# Side-chain replacements in a nanobody against a Parcubacteria SET domain protein

The starting design was a 121-residue nanobody, and the modelling could not place it with confidence on its target, a SET domain-containing protein from the Parcubacteria group. All structures and binding outcomes here came from computation, and none was measured.

Target sequence: MNQKKDILKKLENTYCRLKPSPLHGIGVFAIRDIPKGTNVFSDDDSETIWTDKSEIKGIDPEIQKLYDDFGIIKNNKYGCPKNFNSMTIGWYLNESKKNPNMRCNKNYDLYSIRDIKKGEELTVDYSTFSD

Starting nanobody: QVQLQESGGGLVQPGGSLRLSCAASGRTFSNYVMSWFRQAPGKEREFVAVAYGFDGSTFYADSVQGRFTVSRDDAKNTVYLQMNSLKPEDTAVYYCAIIEVDGIRSSETYWGQGTQVTVSA

Computed backbone of the complex, before any changes:
Amino acid sequence: MNQKKDILKKLENTYCRLKPSPLHGIGVFAIRDIPKGTNVFSDDDSETIWTDKSEIKGIDPEIQKLYDDFGIIKNNKYGCPKNFNSMTIGWYLNESKKNPNMRCNKNYDLYSIRDIKKGEELTVDYSTFSD
Amino acid sequence: QVQLQESGGGLVQPGGSLRLSCAASGRTFSNYVMSWFRQAPGKEREFVAVAYGFDGSTFYADSVQGRFTVSRDDAKNTVYLQMNSLKPEDTAVYYCAIIEVDGIRSSETYWGQGTQVTVSA
Repeated sequence: MNQKKDILKKLENTYCRLKPSPLHGIGVFAIRDIPKGTNVFSDDDSETIWTDKSEIKGIDPEIQKLYDDFGIIKNNKYGCPKNFNSMTIGWYLNESKKNPNMRCNKNYDLYSIRDIKKGEELTVDYSTFSD
Repeated sequence: QVQLQESGGGLVQPGGSLRLSCAASGRTFSNYVMSWFRQAPGKEREFVAVAYGFDGSTFYADSVQGRFTVSRDDAKNTVYLQMNSLKPEDTAVYYCAIIEVDGIRSSETYWGQGTQVTVSA
């Protein structure tokens, strides 16, 4: 099948979008039902870049806000996207400690751990990817 | 500067109905999120329902799906919660919330004072 037709078909099977969150700022929301065990961001090949906080000390306050909003914190380092202007939707997932519906595995795949209804916010326990 | 006033709470028998209202004043909220939360004694405040202004969509907690309906009248800056088939476990203080996004991970939330709903035989 040619590449354009494959891409258009894949877009029709999109799971989620960004919306204002009743919990935290901007969140990721299901636009259709998502069965348990779905790798929701399977085509996301985002790379995480790790930097010591000392390497970004004193930078533009607006850039610091991007690190604060999106950075993964592990061992006193920020894990960040390669380009803040090309982040995929997965970077916008909000935390839920009590009742997350997503889990991050060791390969940073994000999959549903229960059935997720259309309109439900996708959330993850951030501690699942800090080790 | 933003004020929320809930009304419509009260005592009702199981299977009964109530309609809660929450009127917002202080400024116009054209693209904000209007939500209902509730808190039972000894429990944490929990999400009940949300109505999005920007796309008209709604979402409900599993525990109220099919029984509660959230709606909004943007001209009056008012959100409603129609509660049908009420159960004793719906007993709680119900809070209206208006949520303004002010960052990717942060929102300013304006809370009402709450209105008591009691469902008992």

Residues are numbered sequentially along each chain, without an antibody numbering scheme. Each mutant was built on and compared with the reference, the best design up to that point.

## R105V+S106H

R105V+S106H was inferior to the starting design by the score. In CDR3, a long cation became a short hydrophobe and a serine became a bulkier histidine. Neither design had a reliable placement, so contacts could not explain the difference.

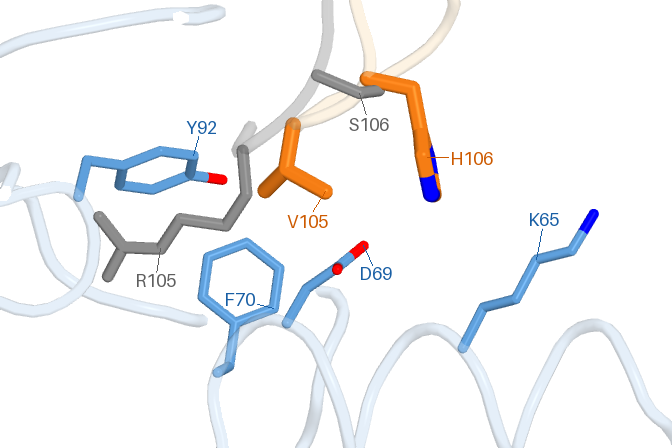
R105V+S106H near target Lys65, Asp69, Phe70 and Tyr92, with the old binder overlaid on the new pose, old side chains gray, new ones orange and target residues blue. Each close-up shows one of several predicted models, with close polar atoms joined by dashes; the text counts only contacts that most of the models share.

## I104V

With I104V, predicted binding was essentially unchanged. Trimming one carbon from this CDR3 side chain left the pose uncertain, and the starting design remained the reference.

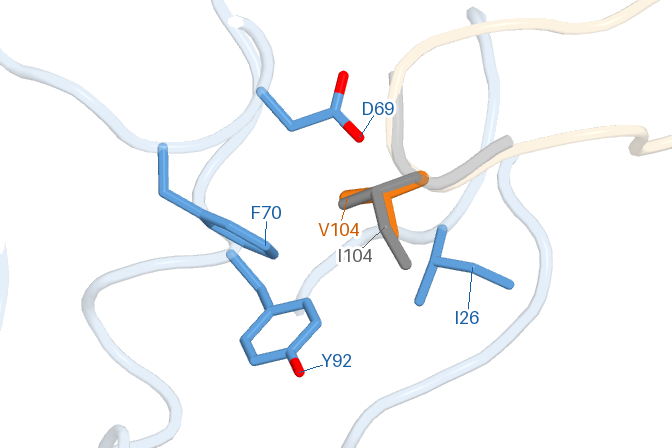
I104V with target Ile26, Asp69, Phe70 and Tyr92.

## F54V+R105L+S106T

In the F54V+R105L+S106T mutant, predicted affinity fell. CDR2 lost an aromatic ring, while CDR3 lost a charge and gained a branched residue. No dependable interface emerged to show which mattered.

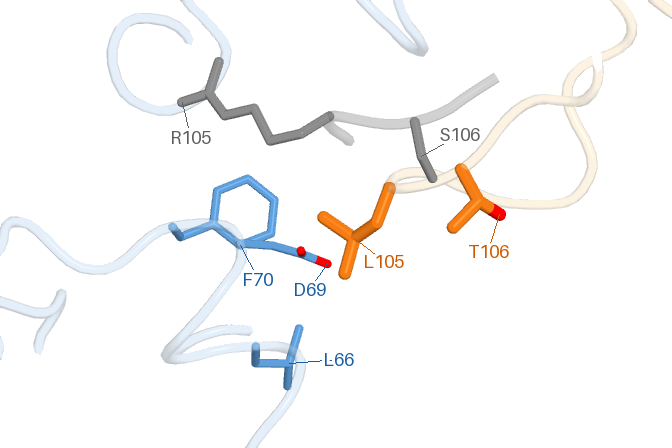
R105L and S106T near target Leu66, Asp69 and Phe70, with the old binder overlaid on the new pose.

## D55T+I99F+R105F

D55T+I99F+R105F reduced predicted binding. It removed a carboxylate from CDR2 and put two phenyl rings into CDR3, and the placement stayed unresolved.

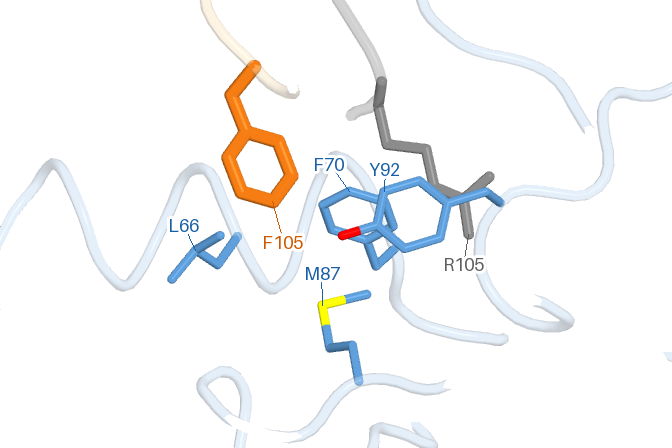
R105F near target Leu66, Phe70, Met87 and Tyr92, with the old binder overlaid on the new pose.

## V101S+I104V+R105I

By the score, V101S+I104V+R105I was inferior. These CDR3 replacements gave no trustworthy pose either. Every mutant so far with a hydrophobe in place of Arg105 had fallen behind, hinting that the arginine was useful, although other replacements always came along.

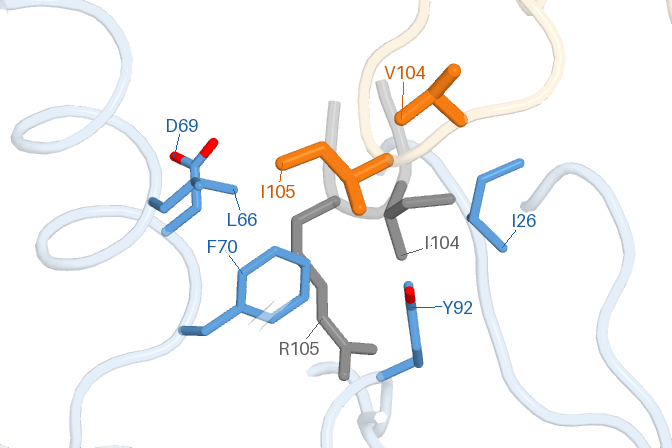
R105I and I104V near target Ile26, Leu66, Asp69, Phe70 and Tyr92, with the old binder overlaid on the new pose.

## V50Y

V50Y improved predicted binding and became the reference. The nanobody now had a defined pose, with Tyr50 of CDR2 resting against target Pro22. Aromatic faces pair well with proline rings, and tyrosine plausibly supplied a surface that valine was too short to offer.

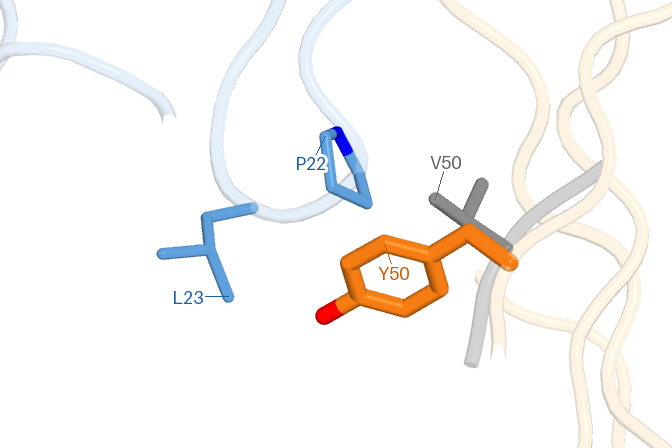
V50Y with target Pro22 and Leu23.

## Y50V+I99A+S107V

Y50V+I99A+S107V was inferior by the score, and the pose became uncertain again. In the reference, Tyr50 and CDR3 Ile99 both lay against target Pro22, while Ser107 hydrogen-bonded to the backbone of target Gly25. Shrinking both nonpolar contacts and removing the hydroxyl could each have contributed.

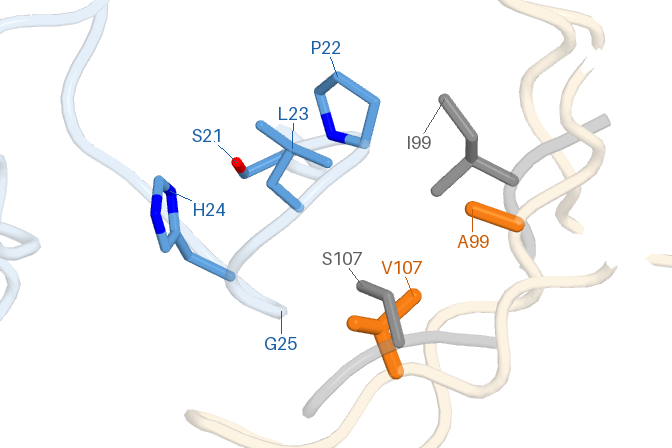
S107V and I99A with the target loop from Ser21 to Gly25.

## G103D+I104V

With G103D+I104V, predicted affinity rose, and this mutant became the reference. In CDR3, Gly103 had only grazed target Gly25 and Ile26, whereas Asp103 formed a salt bridge with target Lys65, despite the like charge of target Asp69 nearby. Val104 kept the isoleucine's main-chain hydrogen bond to target Ile26 and its contacts with Asp69, Phe70 and Tyr92. The salt bridge was the likelier source of the gain, though I104V had been tested alone only in the starting design.

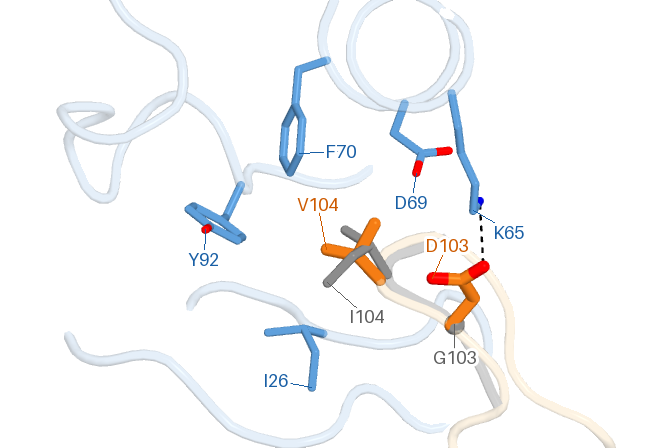
G103D+I104V with target Ile26, Lys65, Asp69, Phe70 and Tyr92.

## R105Q

R105Q sharply reduced predicted binding, and the defined pose was lost. Arg105 had hydrogen-bonded to target Asn94 and the backbone of Asp69, Trp91, Tyr92 and Leu93, while lying against Asp69, Phe70 and Tyr92. Glutamine is polar but shorter and neutral, and presumably could not match a guanidinium group donating hydrogen bonds in several directions.

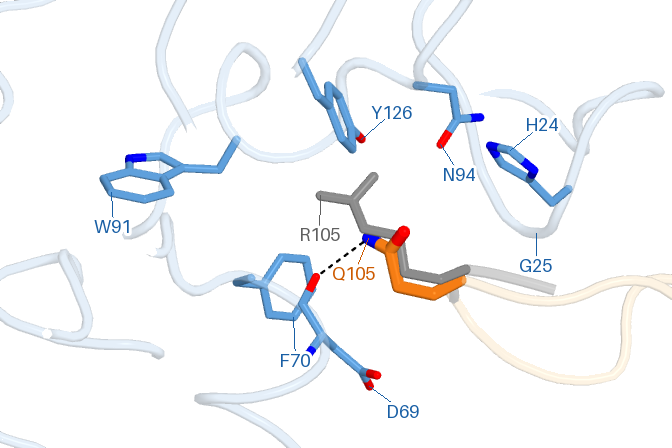
R105Q with target His24, Gly25, Asp69, Phe70, Trp91, Asn94 and Tyr126.

## Y52L+S57R+F59Y

Y52L+S57R+F59Y, all in CDR2, reduced predicted binding. Tyr52 had covered target Lys19 and Pro20 and hydrogen-bonded to the Pro20 backbone; leucine made no lasting contact. Ser57 had hydrogen-bonded to Lys19, whereas Arg57 sat near the like charge of target Arg17. Residue 59 left target Gly119 and Glu120 to contact Lys19 and hydrogen-bond to Arg17.

The binder also lost Tyr50's contact with Pro22 and Asp55's salt bridge to Lys19. Its Asp62 gained a salt bridge to target Lys118 but approached target Asp33. The interface had apparently shifted, so no one replacement could be blamed.

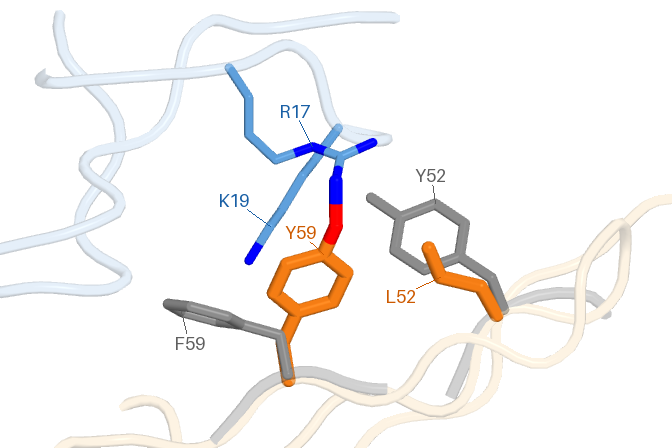
F59Y and Y52L near target Arg17 and Lys19, with the old binder overlaid on the new pose.

## I99V+R105Q

I99V+R105Q was far inferior by the score and could not be placed reliably. It shortened a side chain touching target Pro22 and removed the arginine's hydrogen-bond network. R105Q alone had caused a large drop, so the valine's effect could not be read.

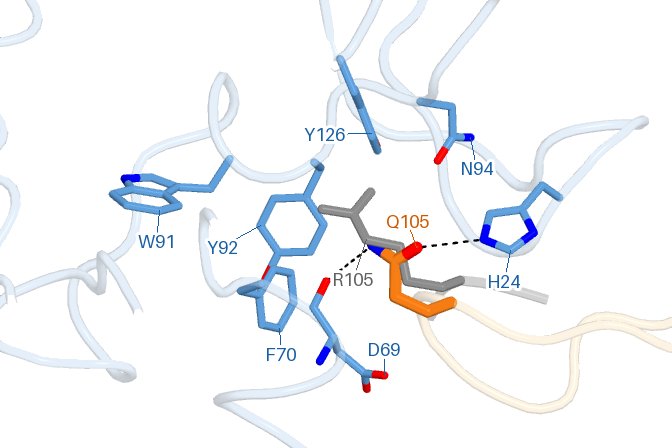
R105Q with target His24, Asp69, Phe70, Trp91, Tyr92, Asn94 and Tyr126.

## Y52W+T109W

With Y52W+T109W, predicted affinity fell steeply and the pose became doubtful. Tyr52 had fitted against target Lys19 and Pro20, and Thr109 of CDR3 had only brushed Pro22. One or both indoles may have been too bulky, or the tyrosine's hydrogen bond may have been missed.

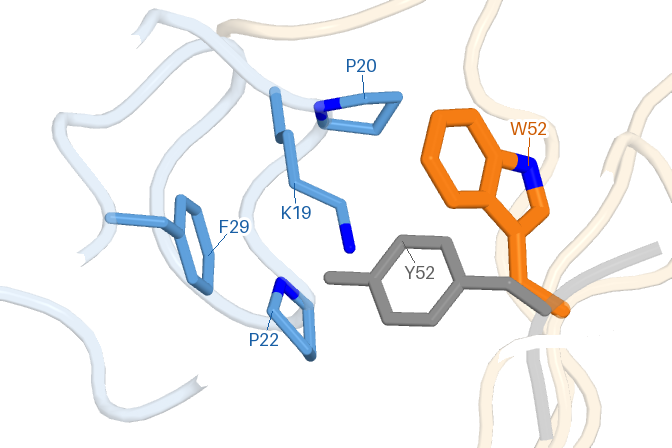
Y52W beside target Lys19, Pro20, Pro22 and Phe29, with the mutant overlaid on the earlier pose.

## F59Y+S107D

F59Y+S107D greatly reduced predicted binding, leaving no secure pose. Phe59 had rested on target Gly119 and Glu120, and Ser107 had hydrogen-bonded to the backbone of target Ser21 and Gly25. An aspartate side chain cannot normally donate such bonds, which might explain the loss, but an effect of the extra hydroxyl at 59 could not be ruled out.

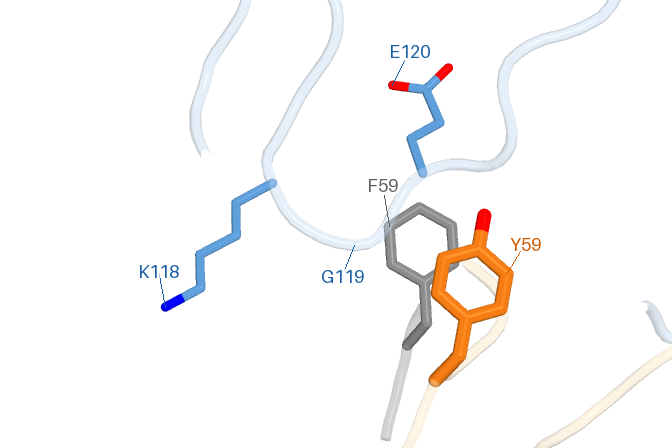
F59Y with target Lys118, Gly119 and Glu120.

## V33L

V33L left predicted affinity about level and was not kept. In CDR1, Val33 had just reached target Pro20, while the longer leucine settled against Pro22. That added contact brought no clear benefit by itself.

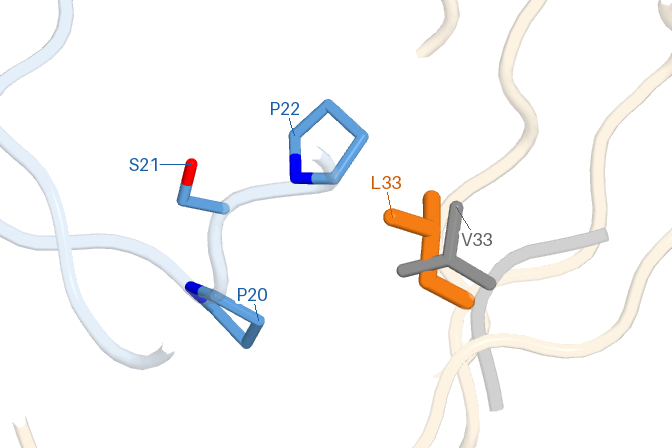
V33L with target Pro20, Ser21 and Pro22.

## Y50L+S107P

For Y50L+S107P, predicted affinity dropped heavily, and no convincing pose remained. Leucine removed the aromatic face from target Pro22. Proline, with neither a hydroxyl nor an amide hydrogen, could not donate hydrogen bonds to target Ser21 and Gly25, and may also have distorted CDR3. Either replacement could have been responsible.

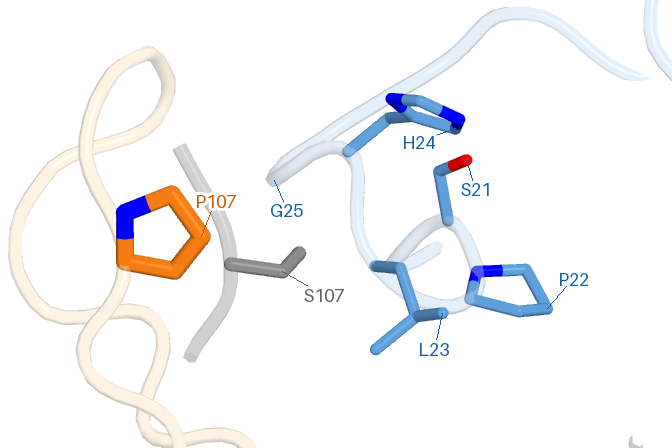
S107P with the target loop from Ser21 to Gly25.

## F59G

F59G was roughly equal by the score, so the reference stood. Glycine gave up the ring's contacts with target Gly119 and Glu120, only skimming Gly119, and binder Ser107 lost its bond to Ser21. In apparent compensation, framework Phe47 reached target Pro22, while Tyr50 met target Phe29 and hydrogen-bonded to the Gly119 backbone.

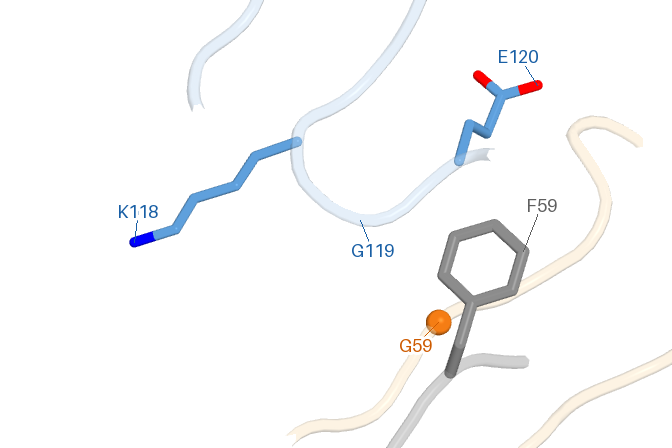
F59G with target Lys118, Gly119 and Glu120.

## V33L+F54Y+F59G

V33L+F54Y+F59G was far superior by the score and became the reference. Leu33 now spanned target Pro20, Ser21 and Pro22, and Gly59 again only skimmed Gly119. Framework Phe37 and Phe47 closed on Pro22 and Tyr50 reached Phe29, although Tyr52 and Ser107 lost their hydrogen bonds to Pro20 and Ser21, respectively.

V33L and F59G had each been neutral alone, but together they may have let the target loop seat more snugly. Residue 54 in CDR2 made no persistent contact before or after, but F54Y was never isolated and could have acted indirectly.

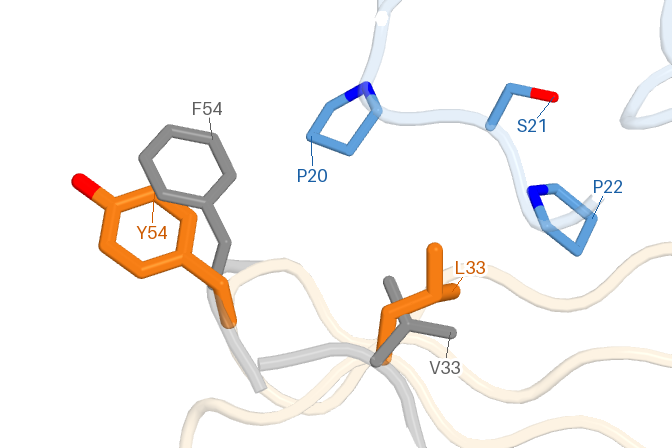
V33L and F54Y, with target Pro20, Ser21 and Pro22.

## D55H+V101I

D55H+V101I lowered predicted affinity markedly and left the placement unreliable. Asp55 had formed a salt bridge with target Lys19, which histidine could not reproduce. Val101 had nestled against target Pro20, Gly25 and Ile26, where an extra carbon may have caused crowding. The two effects were not separated.

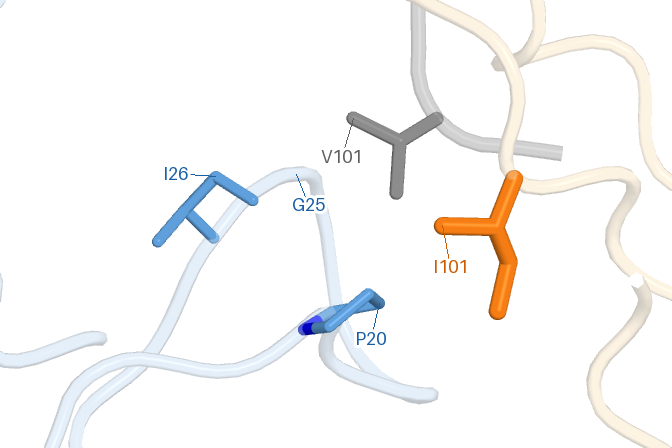
V101I beside target Pro20, Gly25 and Ile26, with the mutant overlaid on the earlier pose.

## The final design

The best design carried V33L+V50Y+F54Y+F59G+G103D+I104V. It was far superior to the start by the score, with a moderately confident predicted interface.

Final nanobody: QVQLQESGGGLVQPGGSLRLSCAASGRTFSNYLMSWFRQAPGKEREFVAYAYGYDGSTGYADSVQGRFTVSRDDAKNTVYLQMNSLKPEDTAVYYCAIIEVDDVRSSETYWGQGTQVTVSA

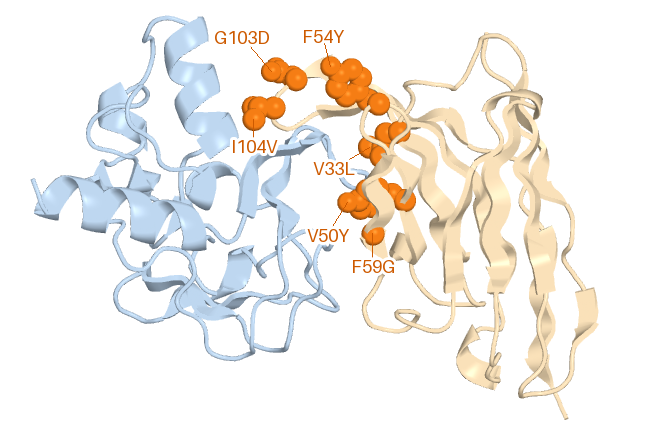
The final complex, with the target pale blue, the binder pale orange and side chains that differ from the start as orange spheres.

## What the target wants

The predictions favored a nonpolar, partly aromatic cradle for target Pro22, built from binder Leu33, Phe37, Phe47, Tyr50 and Ile99. Tyrosine at 50 was the one replacement that improved predicted binding on its own, while glycine at 59 helped, if at all, only in combination.

In CDR3, they favored arginine at 105, bonding to target Asn94 and the backbone of Asp69, Trp91 and Tyr92. Around it, the preferred residues were valine at 101, an aspartate at 103 facing target Lys65, valine or isoleucine at 104 against target Ile26, Phe70 and Tyr92, and serine at 107 for the Gly25 backbone.

In the models, target Lys19 was best served by binder Tyr52, Asp55 and Ser57, offering a ring, a negative charge and a hydroxyl. At the edge, framework Asp62 paired with target Arg114 despite nearby Glu120, and Gln65 touched target Lys117, though neither binder position was varied.

The clearest thing to avoid was replacing Arg105. On weaker evidence, from combined replacements only, the predictions also disfavored shrinking residue 50, replacing Tyr52 or Ser107, removing the charge at 55, and putting a cation at 57 near target Arg17.